Nanobody recognition of a helical surface on ribonuclease VapC

A surface built from helices is awkward to grip. Much of its backbone is already hydrogen-bonded, its alanines offer little nonpolar area, and its arginines are flexible and well solvated. A binder must find enough complementary shape and chemistry to repay the cost of displacing water. Here the surface belongs to the bacterial ribonuclease VapC, and the binder is a nanobody, numbered sequentially along its chain.

Target sequence: MRRVFLDTNVLLCAALQPDPRSDAARALLARGGVISVQVLNEFTAVARRKLRRPWPEVGRALAAIRTLCPAPQPLTLAVHDAALGLAETLGYTIDDALILASALEAGCDTLLSQDLQDGQMIEGRLTIRNPFAAP

Starting nanobody: QVQLVESGGGLVQAGDSLRLSCAASGLTESIKAMGWFRQAPGREREFVASINWNNGTTYGTDSVKGRFAISRDNAKNTMYLQMNSLKPEDTAVYYCAALEFGPFPPFLLYWGQGTQVTVSS

Modelled complex:
Amino acid sequence: MRRVFLDTNVLLCAALQPDPRSDAARALLARGGVISVQVLNEFTAVARRKLRRPWPEVGRALAAIRTLCPAPQPLTLAVHDAALGLAETLGYTIDDALILASALEAGCDTLLSQDLQDGQMIEGRLTIRNPFAAP
Amino acid sequence: QVQLVESGGGLVQAGDSLRLSCAASGLTESIKAMGWFRQAPGREREFVASINWNNGTTYGTDSVKGRFAISRDNAKNTMYLQMNSLKPEDTAVYYCAALEFGPFPPFLLYWGQGTQVTVSS
């Protein structure tokens, strides 16, 4: 069975209207997928600080996300150490590298993100795809 | 308007089985998932199991995996939780939940009233 990891920007598009990509993002989220605690933390930070959404709205969105994406991958020291290696080797920010490391740890073959390098293969087993890219 | 009514709770002994039902009315095509949560006295409500309403994929948390099975009957708009090999630690109020995608708010969770499950040793 194919395991797909959902990056924070996909969840923001799905949960925090209005966005022209929200219908596509919701379709992806409705299939379910793997997320991590890092994704939940980044979602919260962006929703609160950048998008200025009130706490009750953020809380409802997080509860809904966890209903479709249960058992988020924990943020462990092993994931952190792997992320440092990815950030150094591939030039990603530490926050992006944590997402990549979590997806690898979860055994995902695909990471859906609009902000990471579309088409890049990580460690020969995780492919980054931009689900909103023009054909 | 989505309404959820749980049934099937009760008092049982460790090792017994129970089957919970969640009868749903007012479901629309905007419903994307349903699930079971539970809350023991003095604790936070915790996720137990879910079913993706579009494709039928199920998930149960590690503490119930292999013992609990979530299923649905689309003709009756009813979700079930089959609970086998019950332990005293499973004692809680069990809540049915439904997740709707809407235009505003974009995510809406509906909750049932809850049904008590008590497992004595």
């Amino acid at each position: 069975m194919r395991r797909v990891f959902l990056d924070t920007n996909v969840l923001l598009c799905a949960a925090l209207q209005p966005d022209p990509r929200s219908d596509a993002a919701r379709a992806l989220l409705a299939r379910g997928g793997v997320i991590s605690v890092q994704v939940l933390n980044e979602f919260t930070a962006v929703a609160r600080r950048k998008l200025r959404r009130p706490w009750p709205e953020v809380g409802r969105a997080l509860a809904a996300i966890r209903t479709l994406c249960p058992a988020p991958q924990p943020l462990t020291l092993a994931v952190h150490d792997a992320a440092l290696g990815l950030a150094e080797t591939l030039g990603y920010t530490i926050d992006d590298a944590l997402i990549l490391a979590s997806a690898l740890e979860a055994g995902c073959d695909t990471l859906l993100s609009q902000d990471l390098q579309d088409g890049q293969m990580i460690e020969g087993r995780l492919t980054i795809r931009n689900p909103f890219a023009a054909p | 308007q989505v309404q959820l009514v749980e049934s099937g709770g009760g008092l049982v002994q460790a090792g017994d089985s129970l089957r919970l039902s969640c009868a749903a009315s007012g479901l629309t095509e905007s419903i994307k998932a349903m699930g079971w949560f539970r809350q023991a006295p003095g604790r936070e409500r915790e996720f137990v199991a879910s079913i993706n309403w579009n494709n039928g994929t199920t998930y149960g948390t590690d503490s119930v995996k292999g013992r609990f099975a979530i299923s649905r009957d689309n003709a009756k708009n009813t979700m079930y939780l089959q609970m086998n090999s019950l332990k005293p630690e499973d004692t809680a109020v069990y809540y049915c939940a439904a997740l709707e995608f809407g235009p505003f708010p974009p995510f809406l969770l509906y909750w049932g009233q809850g049904t008590q499950v008590t497992v004595s040793s």

All structures and outcomes here are computed: each verdict comes from a prediction of the interface, with no experiment behind it. Every candidate is made from, and compared with, the best design so far, called the parent. The starting nanobody has no reliably predicted position on the target.

(1) L109I, in the binder's CDR3 loop, is predicted to be tolerated, with essentially no change. Isoleucine keeps the size and nonpolar character of leucine but branches closer to the backbone. Neither version settles on the target, and the parent is retained.

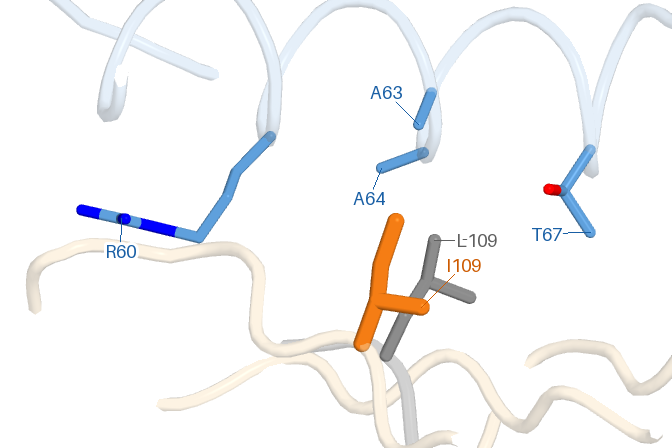
L109I near target R60, A63, A64 and T67, with the old side chain gray, the new one orange and target residues blue. The close-ups each come from a single predicted structure, whose polar contacts are dashed; the text goes by what most predictions agree on, which may be fewer bonds.

(2) N55T in CDR2 and L109V in CDR3 are together predicted to be neutral. One exchanges an amide for a hydroxyl, and the other shortens an aliphatic side chain. The binder's placement remains uncertain, and neither mutation is kept.

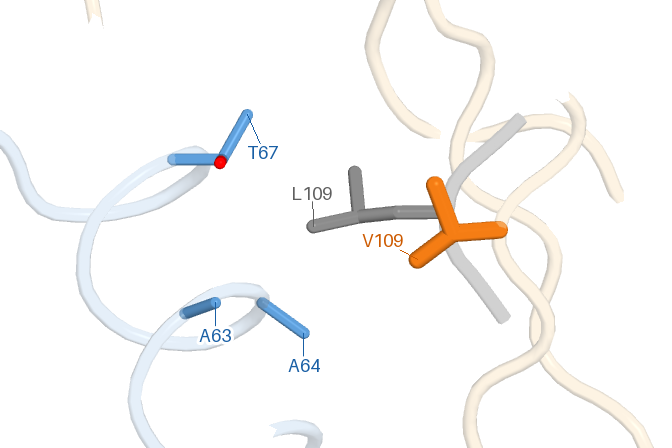
L109V with target A63, A64 and T67.

(3) N52Y in CDR2, combined with F101Y in CDR3, is predicted to weaken binding. The first puts a large ring in place of a small amide, while the second adds a hydroxyl to an existing ring. With no dependable geometry, the loss cannot be traced to either.

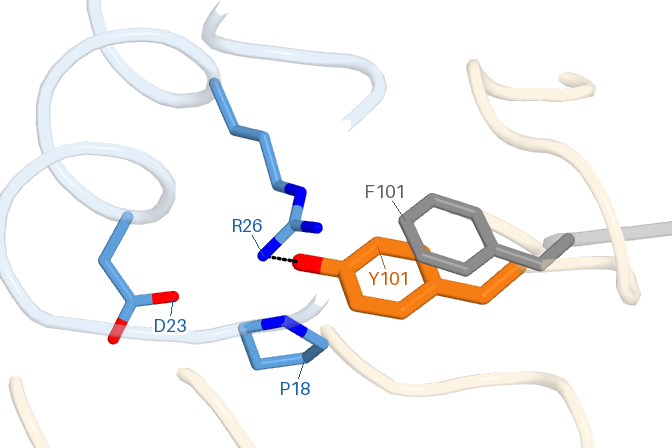
F101Y with target P18, D23 and R26, the old binder laid onto the new pose.

(4) The CDR3 pair F107Q and L109I gives a predicted loss. Since L109I alone changes little, the likely cause is the replacement of an aromatic ring by a polar amide at 107. The structures are too uncertain to show what that ring touches.

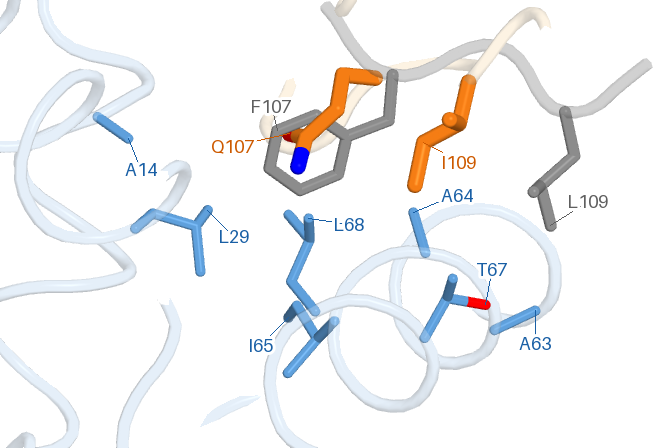
F107Q and L109I with target A14, L29, A63, A64, I65, T67 and L68.

(5) L99N, at the start of CDR3, is predicted to be damaging. Asparagine is close to leucine in size but needs hydrogen-bond partners when buried. This suggests a preference for nonpolar character, although no trustworthy contacts are available to confirm it.

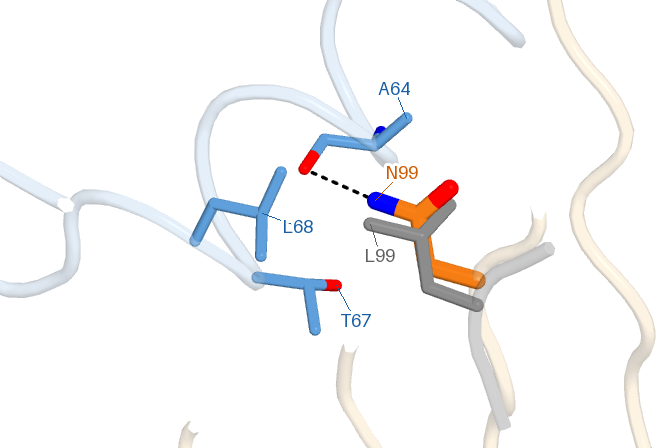
L99N with target A64, T67 and L68.

(6) With A33Q in CDR1 and N55G in CDR2, the nanobody is less likely to bind, by the model. Glutamine adds bulk and polarity, while glycine removes a side chain and loosens the backbone. The complex stays poorly defined, leaving their effects unresolved.

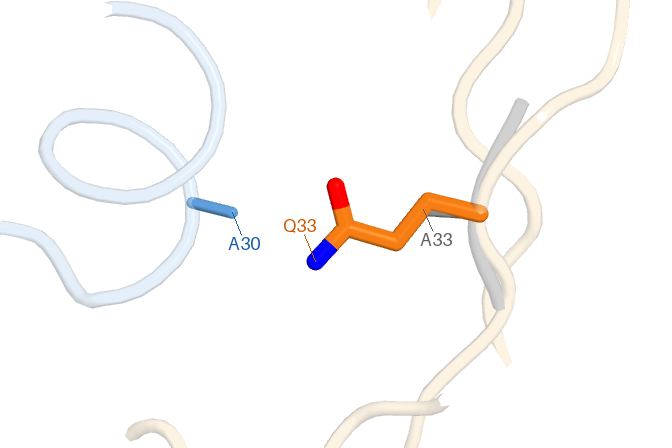
A33Q with target A30, the old binder laid onto the new pose.

(7) F101T alone is predicted to weaken binding. Threonine offers far less nonpolar surface than phenylalanine, so this CDR3 position may need a broad hydrophobic face. No reliable interface is available to test that reading.

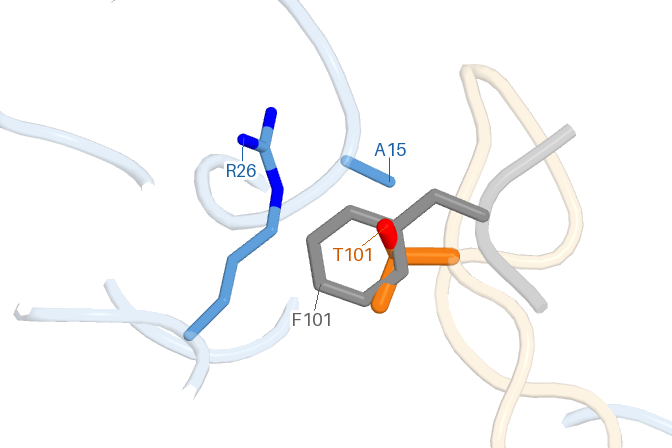
F101T with target A15 and R26, the old binder laid onto the new pose.

(8) The candidate carrying Y59I in CDR2 and L99Y in CDR3 is expected to be a weaker binder. It gives up a phenolic ring at one position and gains one at the other. Its position on VapC is unsettled, and either mutation could be responsible.

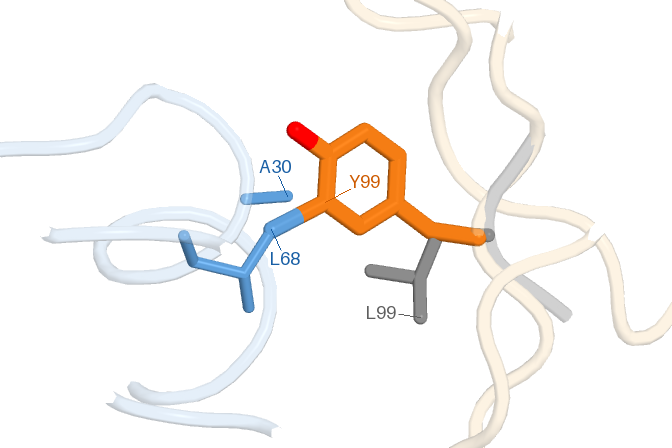
L99Y with target A30 and L68, the old binder laid onto the new pose.

(9) P106R and F107K together bring a predicted loss. They remove a backbone constraint and an aromatic ring from CDR3 and introduce two positive charges. Repulsion from the target's arginines is conceivable, but no credible contacts show it.

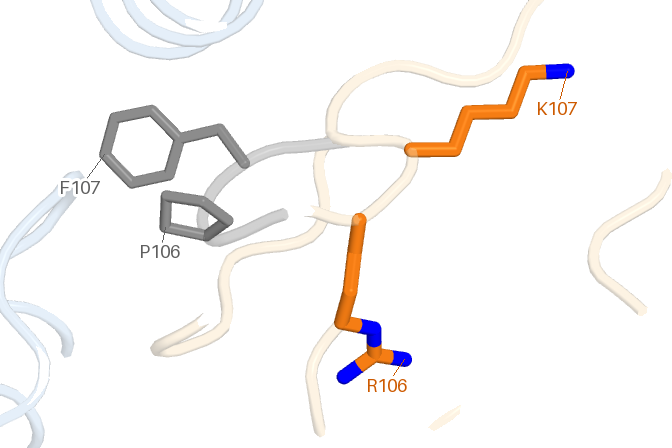
P106R and F107K, the old binder laid onto the new pose, with no target residue close enough to draw.

(10) F101R is predicted to be damaging. Arginine is large, yet like threonine it fares worse than phenylalanine, which suggests that nonpolar character matters here beyond size. The placement is again unreliable, and the starting design remains the parent.

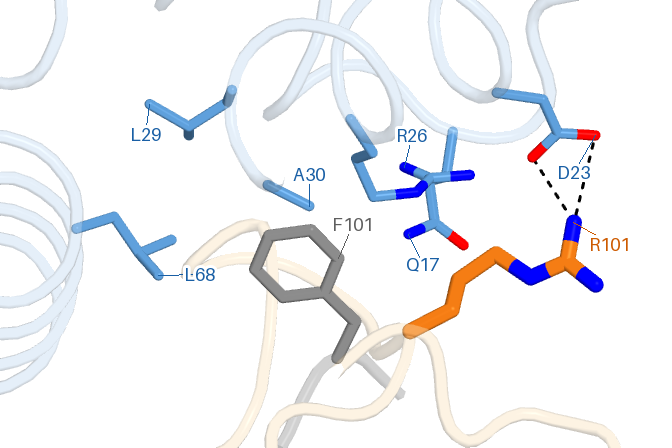
F101R with target Q17, D23, R26, L29, A30 and L68.

(11) N54V in CDR2, together with L109I, is predicted to be advantageous. The binder now takes a defined position, with V54 resting against target A30 and I109 just grazing target A63. Comparison with candidate 1, which has L109I alone, points to N54V as the deciding change. Valine plausibly suits the alanine's methyl group better than a polar amide does. Both mutations pass into the new parent.

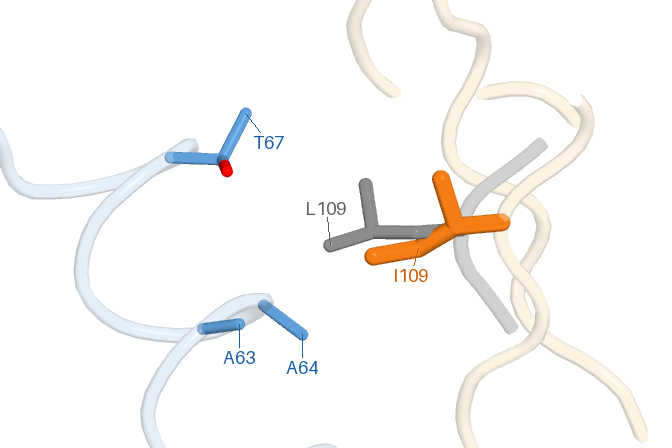
L109I with target A63, A64 and T67.

(12) F107W produces a large predicted loss. In the parent, F107 nestles among target A15, L29, A61 and A64, whereas with tryptophan the binder no longer has a dependable placement. The larger indole probably does not fit this nonpolar recess. Taken with the glutamine result, this suggests that both size and polarity are constrained. F107 stays.

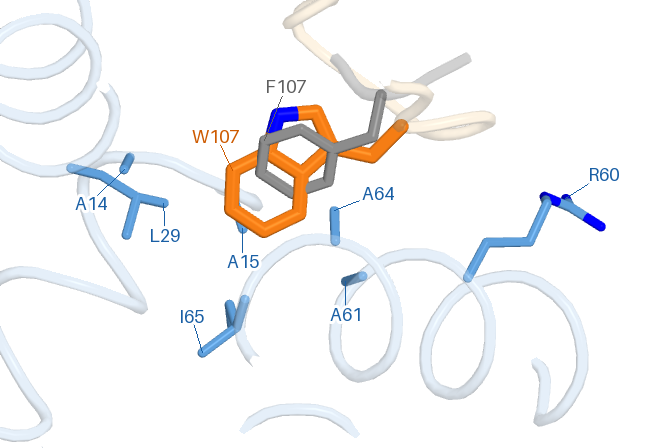
F107W with target A14, A15, L29, R60, A61, A64 and I65.

(13) The CDR3 mutations P106H and L108D are predicted to strengthen binding greatly. P106 lies against target A15, while H106 only brushes target R26, and neither leucine nor aspartate at 108 holds a persistent contact. The clearest change is elsewhere, as binder F104 gains packing against target A14, A15 and L16. Removing proline may let the loop rearrange, and aspartate may suit an exposed position near a basic surface, but their contributions cannot be separated. This candidate becomes the parent.

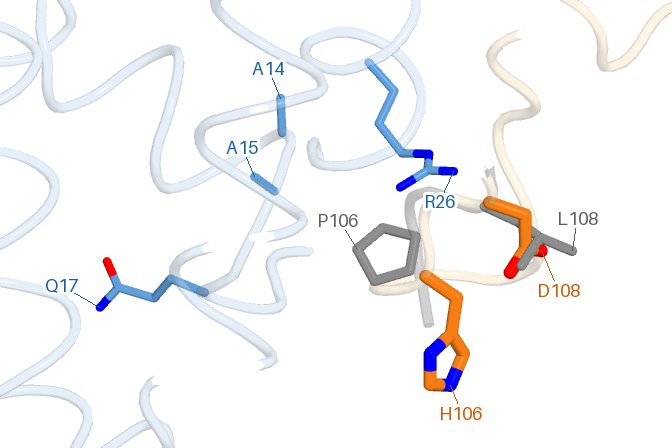
P106H and L108D with target A14, A15, Q17 and R26.

(14) With F101T and F104L, both in CDR3, the design is expected to be a far weaker binder. F101 covers target R26, L29, A30 and L68, of which threonine retains only R26. F104 spreads across target A14 through P18 and S22, whereas leucine scarcely reaches R26. Binder L99 also loses target T67, and F107 loses A61. New packing of binder A33 on T67 and L68, and of F47 on P70, evidently does not compensate. The lost aromatic surface is a likely cause, though the share due to F104L is unknown. Both rings are retained.

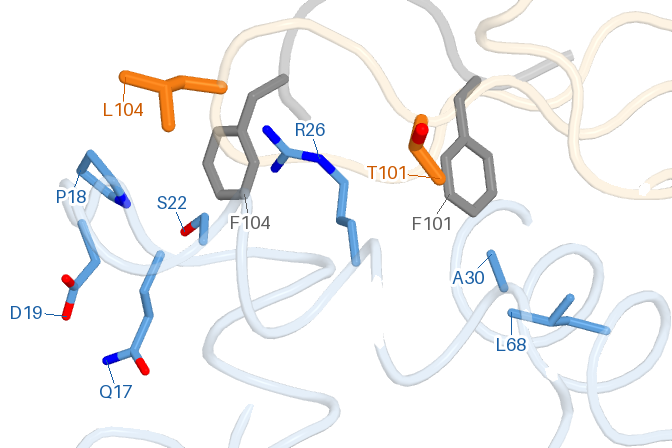
F101T and F104L with target Q17, P18, S22, R26, A30 and L68.

(15) Y59S and L99F together are predicted to weaken binding. Binder Y59 lies on target P70 and A71, but serine makes only a glancing contact with R31. L99 meets target A64, T67 and L68, while phenylalanine misses A64. The whole binder shifts: K32 moves from target A30 to R26, V54 leaves A30, and N52 loses its hydrogen bond to the A30 backbone. Binder F37 gains packing on T67, and the F101 backbone a hydrogen bond to R26. Loss of the tyrosine ring or crowding at 99 could each explain the shift, and neither mutation is kept.

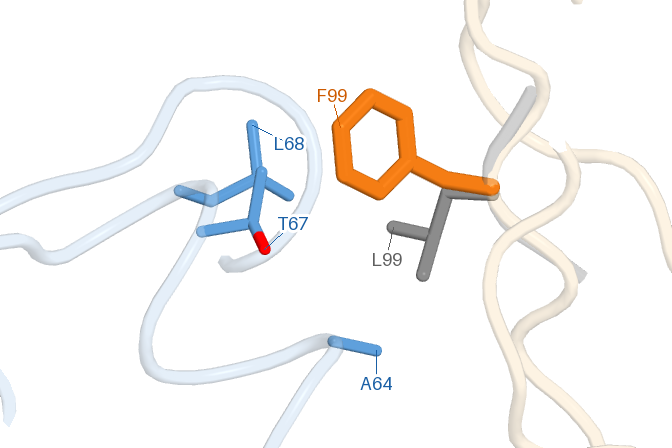
L99F with target A64, T67 and L68, the old binder laid onto the new pose.

(16) L99V gives a predicted gain. Valine keeps leucine's contacts with target A64, T67 and L68. Around it, binder A33 now meets L68, framework residue F47 meets P70, and S50 hydrogen-bonds to the T67 backbone. F101 gives up target L29, and F104 gives up A14 and A15. A shorter nonpolar side chain may let this face of the nanobody sit closer, a reading consistent with the losses in candidates bearing asparagine, tyrosine or phenylalanine here. The mutation is kept.

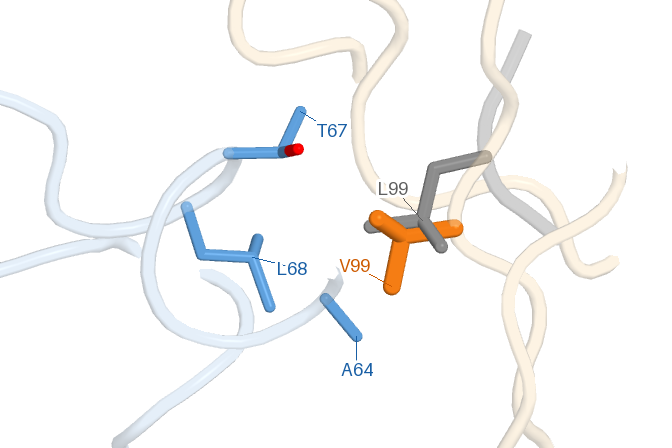
L99V with target A64, T67 and L68.

Candidate 16 is the best design overall, carrying N54V, L99V, P106H, L108D and L109I. It is expected to be a far stronger binder than the start, and its interface is predicted with confidence.

Final nanobody: QVQLVESGGGLVQAGDSLRLSCAASGLTESIKAMGWFRQAPGREREFVASINWVNGTTYGTDSVKGRFAISRDNAKNTMYLQMNSLKPEDTAVYYCAAVEFGPFPHFDIYWGQGTQVTVSS

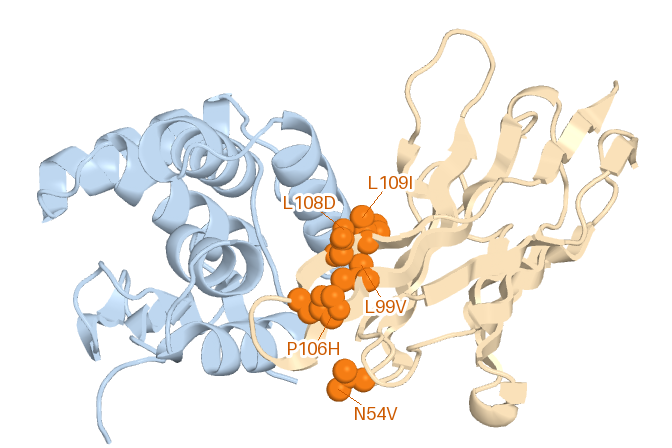
The final complex, with the target pale blue, the binder pale orange and side chains that differ from the start as orange spheres.

The predictions favor a CDR3 that covers the target's nonpolar patches with closely fitted side chains. Phenylalanine suits binder position 107, against target A14, A15, L29 and A64, and position 101, against R26, A30 and L68. The ring of F104 lies on P18, S22 and R26, although it is never varied alone. Position 99 favors a compact aliphatic residue facing A64, T67 and L68. I109 lies along R60, A63 and A64, and binder Y59 and F47 cover the loop at P70. Valine at 54 appears to help establish the binding mode, though its contact with A30 is not among those of the final interface.

Polar recognition relies largely on backbone atoms. The binder's main chain at G102, P103, P105 and H106 hydrogen-bonds to target R26, and at F104 to D23. In CDR2, S50, N52 and N55 bond to the target backbone at T67, A30 and R31, respectively. Binder D108 forms a salt bridge with target R60 in the final model, though that contact is not evident when the aspartate first appears.

The predictions disfavor threonine or arginine at 101, a polar or oversized residue at 107, and asparagine at 99. Aromatic residues at 99, and removal of the rings at 59 and 104, also warrant caution, but that evidence comes only from paired mutations.